User: The target is a lipoyl-binding domain-containing protein from Pirellulaceae.

Target sequence: MPHVPLLLADLDLGDIPVLACSWLADQGSRVVEGDRLLEVVAGEVSVDLAAPASGRLVQRCVGPEEPLAIGQVLAVILTGDELS

Starting antibody Fv, numbered sequentially along each chain: VH: EVQLQESGPSLVKPSQTLSLTCSVTGDSVTNNRWSWIRKFPGNKLEYMGYILPSGATVYHPSLKSRISITRDTSKNQYYLQLNSVTTEDTATYYCASDSSFVWGAGTTVTVSS VL: DIVLTQSPATLSVTPGDSVSLSCRASQSVDDELHWYQQKSHESPRLLIKYATTRGSGIPSRFSGSGSGTDFTLSINSVETEDFGMYFCQQTYKAISTFGGGTKLEIK

Structure prediction before any mutation:
């Protein structure tokens, strides 16, 4: 499976709206599973979302202040042996 | 049966980084949520933040500029880093399983020159 | 932040007495209020979760009641092993808060 999406999982924040805030990795960069990729906010609470797999961050799908839903695709990582 | 054990230095100098390890047995650090909590002198408790199965981390607003919670699934451990500590960070630090309501024994960290 | 106010701060009792400890929240936390016991140099021990549910292995002399903003932990016939600190925790918000504690001590 060469493409792995970062999905917004349930963050245990209740019904507070979640908004994208800032990317912590550049599109095209190599990331390692667990690296922080995207900061989101819910009210005053800050959340760092982690890379679901190691590879190249090929697509950042959301921008600042965009409202987010559980299950939404936020990024795409190209996995495998490629340093593309 | 979940058990948690904190480890790390008992003395840290101001402006340095406090680094603690929580070793977990009886459950995987990739299941449910795992937290750090501290108890100040005078018995005030502060919930510092948690890490989720997805790897996402949630932090107390007052700490977000200097806290990091990470994990190592191969060792079944998760970690606390608190940067730029001051004497006000002197506390007993606990790791905890939020889903099972189990806490570690605690480790006392003093921040002093 | 949701403030949890525990009272009394200290409760001095003789074994065999029955006691009630109070935890009051600054806003409703529904049933997301939990009670712990902590003895010196030990881990906190869950007593009651979700206001009324005893934790595994917790003696029936411990019971919890309340919802919303007013919660009570009751200990029926205190035993010598019950001395220590008691505190409440709300998990209604993602970032929990705790009460200041009640110390239960032998008279």
């Amino acid at each position: 499976m060469p493409h792995v999406p970062l999905l917004l999982a349930d963050l245990d924040l209740g019904d507070i709206p979640v908004l994208a805030c800032s990317w912590l990795a550049d599109q095209g960069s190599r990331v390692v599973e667990g690296d922080r990729l995207l900061e989101v906010v819910a009210g005053e609470v800050s959340v760092d979302l982690a890379a679901p797999a190691s590879g190249r961050l090929v697509q950042r799908c959301v921008g600042p202040e965009e409202p987010l839903a559980i299950g939404q695709v936020l990024a795409v990582i190209l996995t495998g042996d490629e340093l593309s | 049966e979940v058990q948690l054990q904190e480890s790390g230095p008992s003395l840290v100098k101001p402006s340095q980084t406090l680094s603690l390890t929580c070793s977990v047995t009886g459950d995987s650090v990739t299941n449910n949520r795992w937290s750090w909590i501290r108890k100040f002198p005078g018995n005030k408790l502060e919930y510092m933040g948690y890490i989720l199965p997805s790897g996402a981390t949630v932090y107390h607003p007052s700490l977000k500029s200097r806290i990091s919670i990470t994990r190592d699934t191969s060792k079944n451990q998760y970690y606390l880093q608190l940067n730029s500590v001051t004497t006000e960070d002197t506390a007993t630090y606990y790791c905890a399983s939020d889903s099972s309501f189990v806490w570690g024994a605690g480790t006392t960290v003093t921040v002093s020159s | 932040d949701i403030v949890l106010t525990q009272s009394p701060a200290t409760l001095s009792v003789t074994p065999g007495d029955s006691v009630s400890l109070s935890c009051r929240a600054s806003q409703s936390v529904d049933d997301e209020l939990h009670w712990y016991q902590q003895k010196s140099h030990e881990s906190p021990r869950l007593l009651i979760k979700y206001a009324t549910t005893r934790g595994s292995g917790i003696p029936s002399r411990f019971s919890g009641s309340g919802s919303g903003t007013d919660f009570t932990l009751s200990i029926n016939s205190v035993e010598t092993e019950d001395f220590g600190m008691y505190f409440c925790q709300q998990t209604y918000k993602a970032i929990s808060t705790f009460g200041g504690g009640t110390k239960l001590e032998i008279k």

Reply: All structures and binding effects discussed here are predictions, not measurements.

User: What does VH Ser54→Thr do?

Reply: The serine, in CDR-H2, grazes target Ala9 and Ala50. The substitution is predicted to impair binding, so the starting design remains the parent. No reliable binding geometry emerges, but a branched side chain may fit this loop poorly.

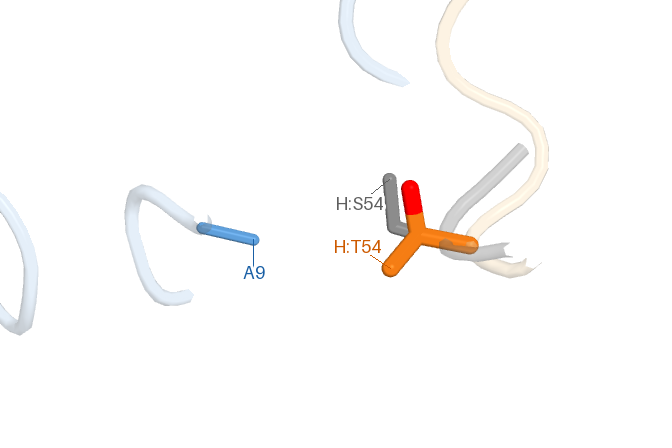
VH Ser54→Thr near target Ala9, with the old side chain gray, the new one orange and the target blue. Dashes in these pictures mark polar contacts in a single prediction; the text goes by what most predictions agree on, which may be fewer bonds.

User: What about VH Leu52→Asp/Thr57→Tyr?

Reply: VH Leu52 rests against target Leu11, while VH Thr57 shares a backbone hydrogen bond with target Asp48. The design comes out about level in the prediction, and the parent stays. The tyrosine keeps that bond, adds another to target Asp48 and lies against it and target Arg36. However, the aspartate only skims target Leu11, VH Arg33 loses its salt bridge to target Asp12, and VH Tyr50 loses its hydrogen bonds to the target backbone. Gains and losses may cancel.

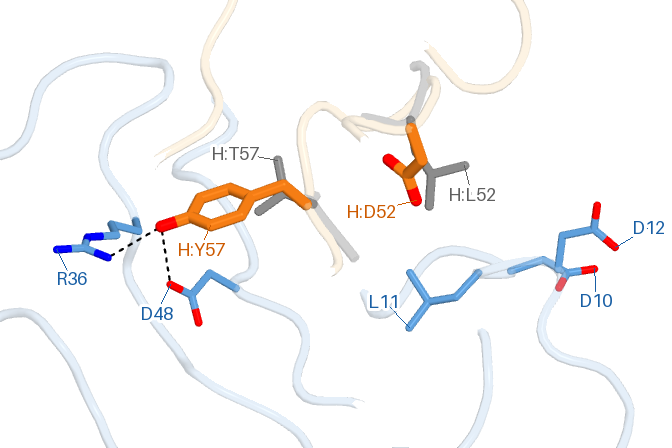
VH Leu52→Asp/Thr57→Tyr with target Leu11, Asp12, Arg36 and Asp48.

User: And VH Leu52→Phe/VL Ala94→Val?

Reply: The leucine contacts target Leu11, and the alanine, in CDR-L3, brushes target Asp12 and Leu13. This design underperforms badly in silico and cannot be placed with confidence. Either larger side chain could crowd this target loop.

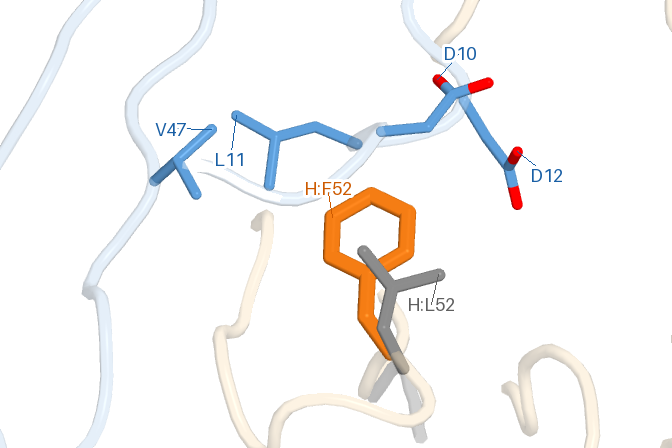
VH Leu52→Phe overlaid on the parent's pose, near target Leu11, Asp12 and Val47.

User: How does VH Ser54→Asp fare?

Reply: Replacing this serine, which lightly touches target Ala9 and Ala50, with aspartate is expected to reduce affinity sharply. The complex is uncertain, though an added negative charge plausibly suits this acidic target surface poorly.

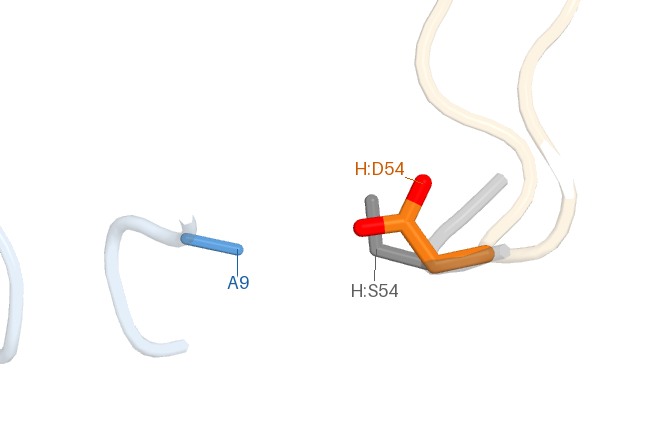
VH Ser54→Asp beside target Ala9.

User: And VH Ser54→Pro?

Reply: Starting from the same faint contacts with target Ala9 and Ala50, the design comes out behind in the prediction. It has no dependable pose; proline may restrict the loop's backbone unfavorably.

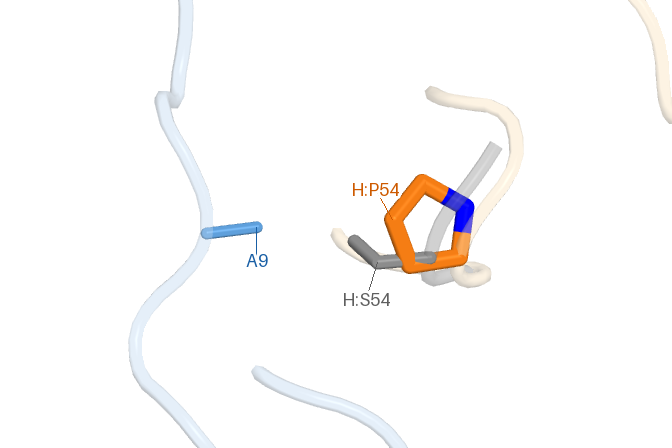
VH Ser54→Pro beside target Ala9.

User: What happens with VL Ile95→Asp?

Reply: The isoleucine just reaches target Val45. The substitution is predicted to diminish binding. Its contacts are unresolved, but putting a charge beside a hydrophobic valine is probably costly.

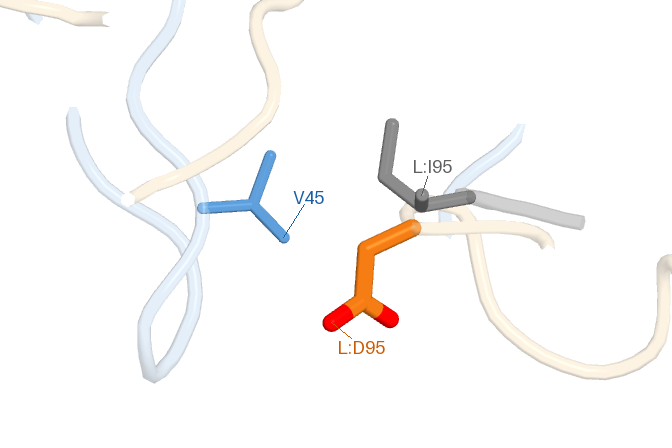
VL Ile95→Asp near target Val45.

User: What about VH Thr57→Met?

Reply: The threonine pairs with target Asp48 through its backbone. Methionine is predicted to improve binding, and this design becomes the parent. The backbone bond survives, the longer side chain lies against target Arg36 and Asp48, and VH Tyr59 also meets that aspartate. The added packing apparently outweighs the loss of VH Tyr50's hydrogen bonds to the target backbone.

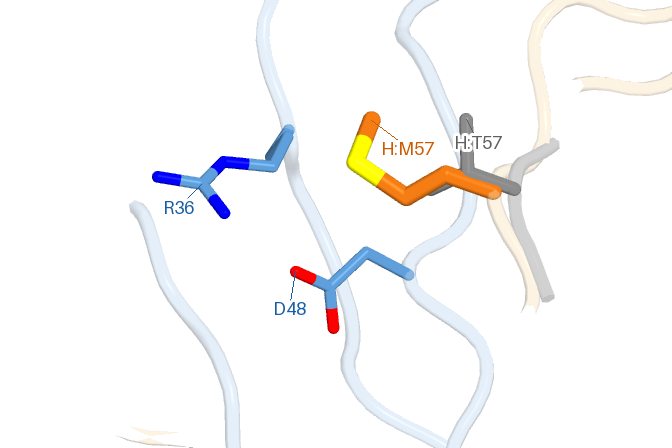
VH Thr57→Met with target Arg36 and Asp48.

User: How about VH Leu52→Tyr?

Reply: The leucine sits against target Leu11. Tyrosine comes out far behind the parent in the prediction, with no trustworthy placement. An aromatic ring may be too bulky here, which would also fit the earlier phenylalanine design.

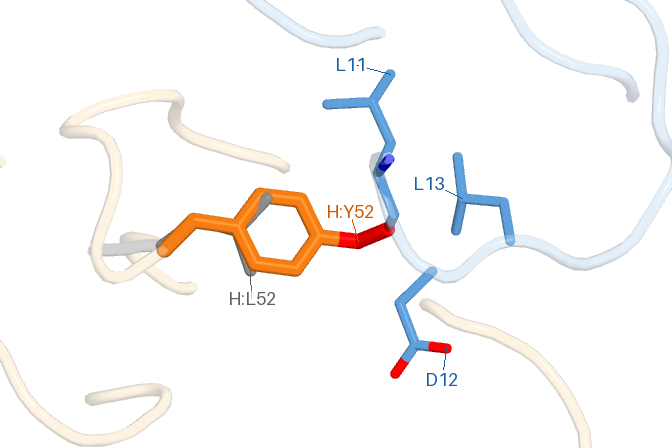
VH Leu52→Tyr near target Leu11, Asp12 and Leu13.

User: What does VH Met57→Gln/Val58→Trp do?

Reply: The methionine contacts target Arg36 and Asp48, and the valine nestles against target Val45 and Val47. The pair is expected to reduce affinity greatly. Without a credible complex, the cause is open: tryptophan may overfill the hydrophobic patch, or glutamine may pack less well.

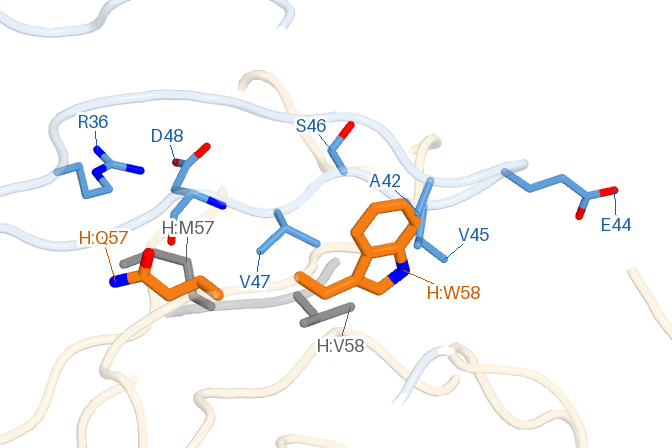
VH Met57→Gln/Val58→Trp overlaid on the parent's pose, with target Arg36, Val45, Val47 and Asp48.

User: And VH Arg33→Ile/Met57→Leu?

Reply: The arginine, in CDR-H1, forms a salt bridge with target Asp12, while the methionine lies along target Arg36 and Asp48. This design is predicted to impair binding severely, and its orientation is uncertain. Removing the charge pair is a plausible cause, although the branched leucine could contribute.

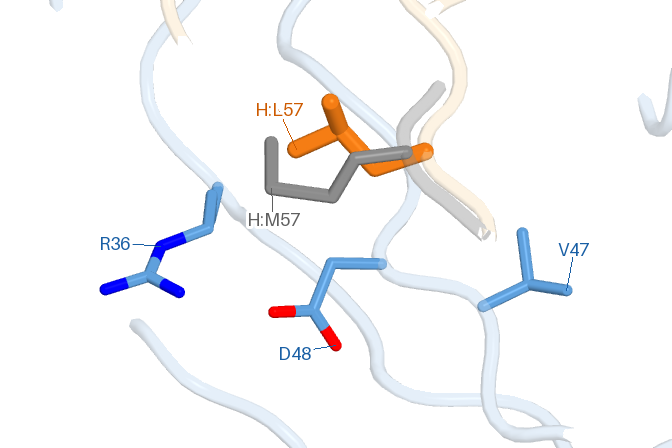
VH Met57→Leu overlaid on the parent's pose, near target Arg36, Val47 and Asp48.

User: What about VL Ala94→Gly?

Reply: In the parent, the alanine makes glancing contact with target Leu13 and Val45. Glycine is predicted to boost binding greatly and is carried forward alongside VH Met57. Its backbone hydrogen-bonds to that of target Leu13, and VH Tyr50 regains its bonds to the backbone of target Leu11 and Asp12. Removing the methyl group probably lets the loop turn or approach more closely.

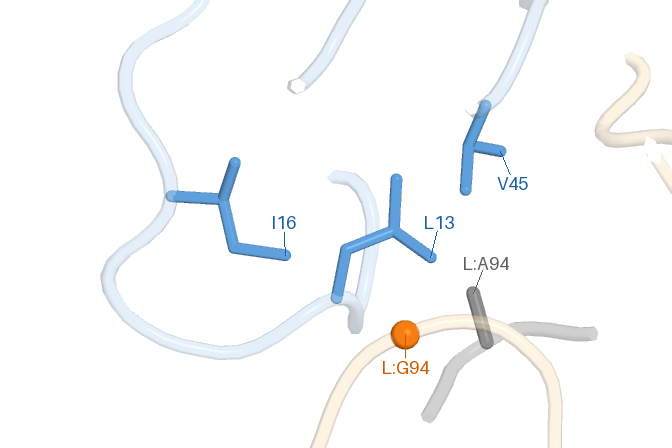
VL Ala94→Gly with target Leu13, Ile16 and Val45.

User: How does VL Lys93→Arg/Gly94→Ala compare?

Reply: The lysine leans on target Ile16, and the glycine bonds to target Leu13. The design underperforms the parent by a wide margin in silico. Arginine finds no lasting contact, alanine loses the backbone bond, and VH Arg33 and VH Tyr50 shed some contacts. Undoing the glycine substitution likely explains much of this, though arginine may add to it.

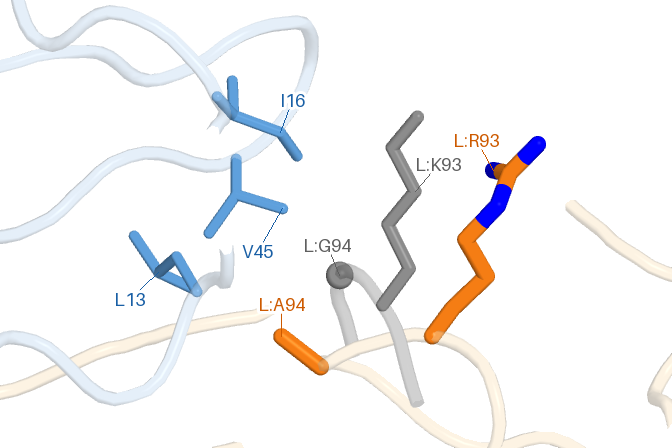
VL Lys93→Arg/Gly94→Ala with target Leu13, Ile16 and Val45.

User: And VH Ala56→Lys/VL Tyr92→Ser?

Reply: The alanine lightly touches target Leu11, Val47, Asp48 and Leu49, and the tyrosine grazes target Gly14. Together the substitutions are predicted to diminish binding steeply, leaving no convincing pose. Lysine may be too long and charged for that mostly hydrophobic spot, but its effect cannot be separated from the serine's.

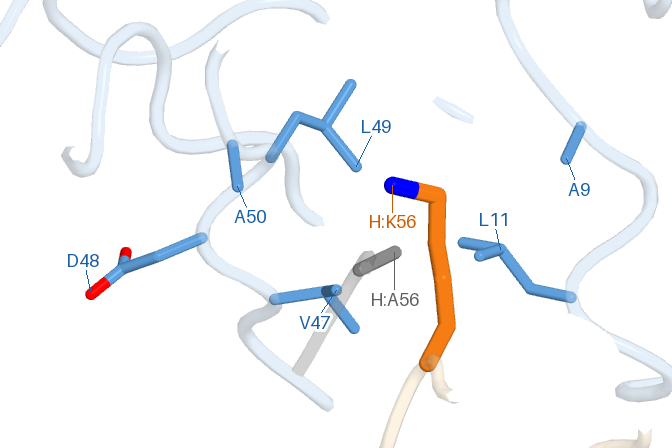
VH Ala56→Lys among target Leu11, Val47, Asp48 and Leu49.

User: What happens with VH Tyr50→Met/VL Lys93→Val?

Reply: The tyrosine hydrogen-bonds to the backbone of target Leu11 and Asp12, and the lysine contacts target Ile16. The design comes out behind in the prediction. Valine keeps the lysine's contact, but methionine merely brushes target Leu13. Elsewhere, VH Lys64 and VH Ser68 lose contacts, and VL Asp1 nears the like-charged target Glu44. The missing hydroxyl may matter, though neither substitution appears alone.

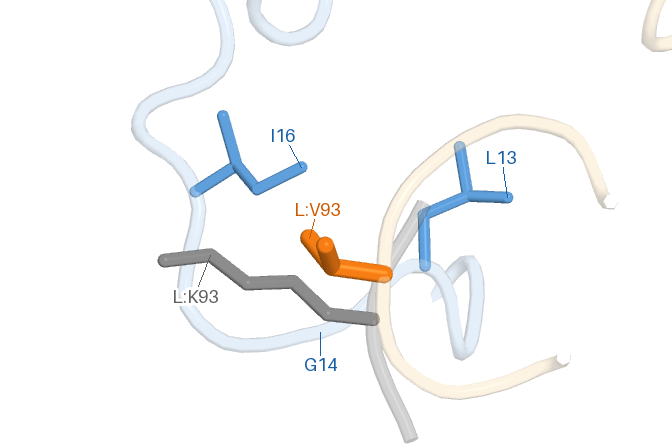
VL Lys93→Val near target Leu13, Gly14 and Ile16.

User: What about VH Trp34→Leu/Gly55→Tyr?

Reply: The tryptophan has no consistent target contact, and the glycine skims target Asp48 and Ala50. The pair is expected to enhance affinity, and both are kept. Tyrosine settles against target Glu33, Gly34 and Ala50 and forms a backbone hydrogen bond with that alanine, while leucine stays off the interface. VH Arg33 loses some contact with target Asp12, and VH Met57 leaves target Arg36. The tyrosine's contacts suggest an explanation, but an indirect effect of leucine remains possible.

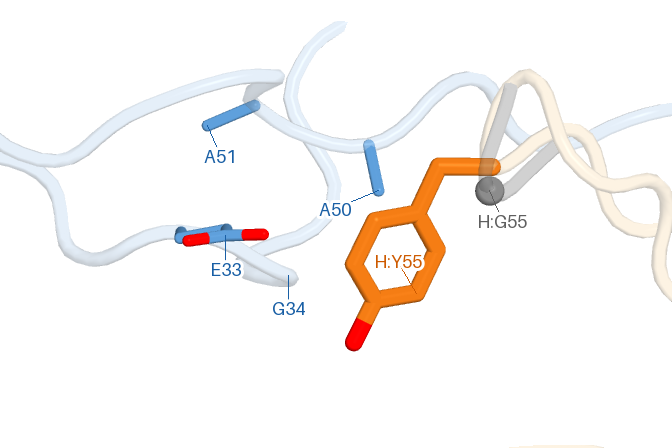
VH Gly55→Tyr with target Glu33, Gly34, Ala50 and Ala51.

User: Which design is best overall?

Reply: The one carrying VH Trp34→Leu/Gly55→Tyr/Thr57→Met and VL Ala94→Gly, which far outperforms the start in silico and has a confidently predicted interface.

Its sequence: VH: EVQLQESGPSLVKPSQTLSLTCSVTGDSVTNNRLSWIRKFPGNKLEYMGYILPSYAMVYHPSLKSRISITRDTSKNQYYLQLNSVTTEDTATYYCASDSSFVWGAGTTVTVSS VL: DIVLTQSPATLSVTPGDSVSLSCRASQSVDDELHWYQQKSHESPRLLIKYATTRGSGIPSRFSGSGSGTDFTLSINSVETEDFGMYFCQQTYKGISTFGGGTKLEIK

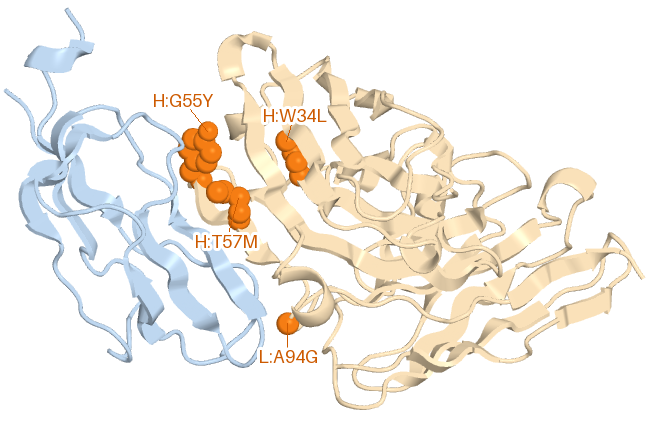
The final complex, with the target pale blue, the binder pale orange and side chains that differ from the start as orange spheres.

User: What does this target want from a binder?

Reply: The predictions favor backbone pairing supported by side-chain packing. VH Tyr55, Met57 and Tyr59 bond to the target strand at Ala50, Asp48 and Ser46, respectively. A long, flexible, nonpolar side chain suits VH 57, and an aromatic ring is favored at VH 55, at least alongside VH Leu34.

At the neighboring target loop, the favored arrangement has glycine at VL 94 to reach the backbone of target Leu13, a positive charge at VH 33 for target Asp12, and a hydrogen-bonding tyrosine at VH 50. Moderately sized hydrophobic residues, VH Leu52, VH Val58 and VL Ile95, cover target Leu11, Val47 and Val45.

The predictions argue against tyrosine at VH 52, aspartate at VL 95, and replacing VH Ser54 with threonine, proline or especially aspartate. Phenylalanine at VH 52, lysine at VH 56, tryptophan at VH 58 and losing VH Arg33 or VH Tyr50 also look unfavorable, though that evidence comes only from paired substitutions.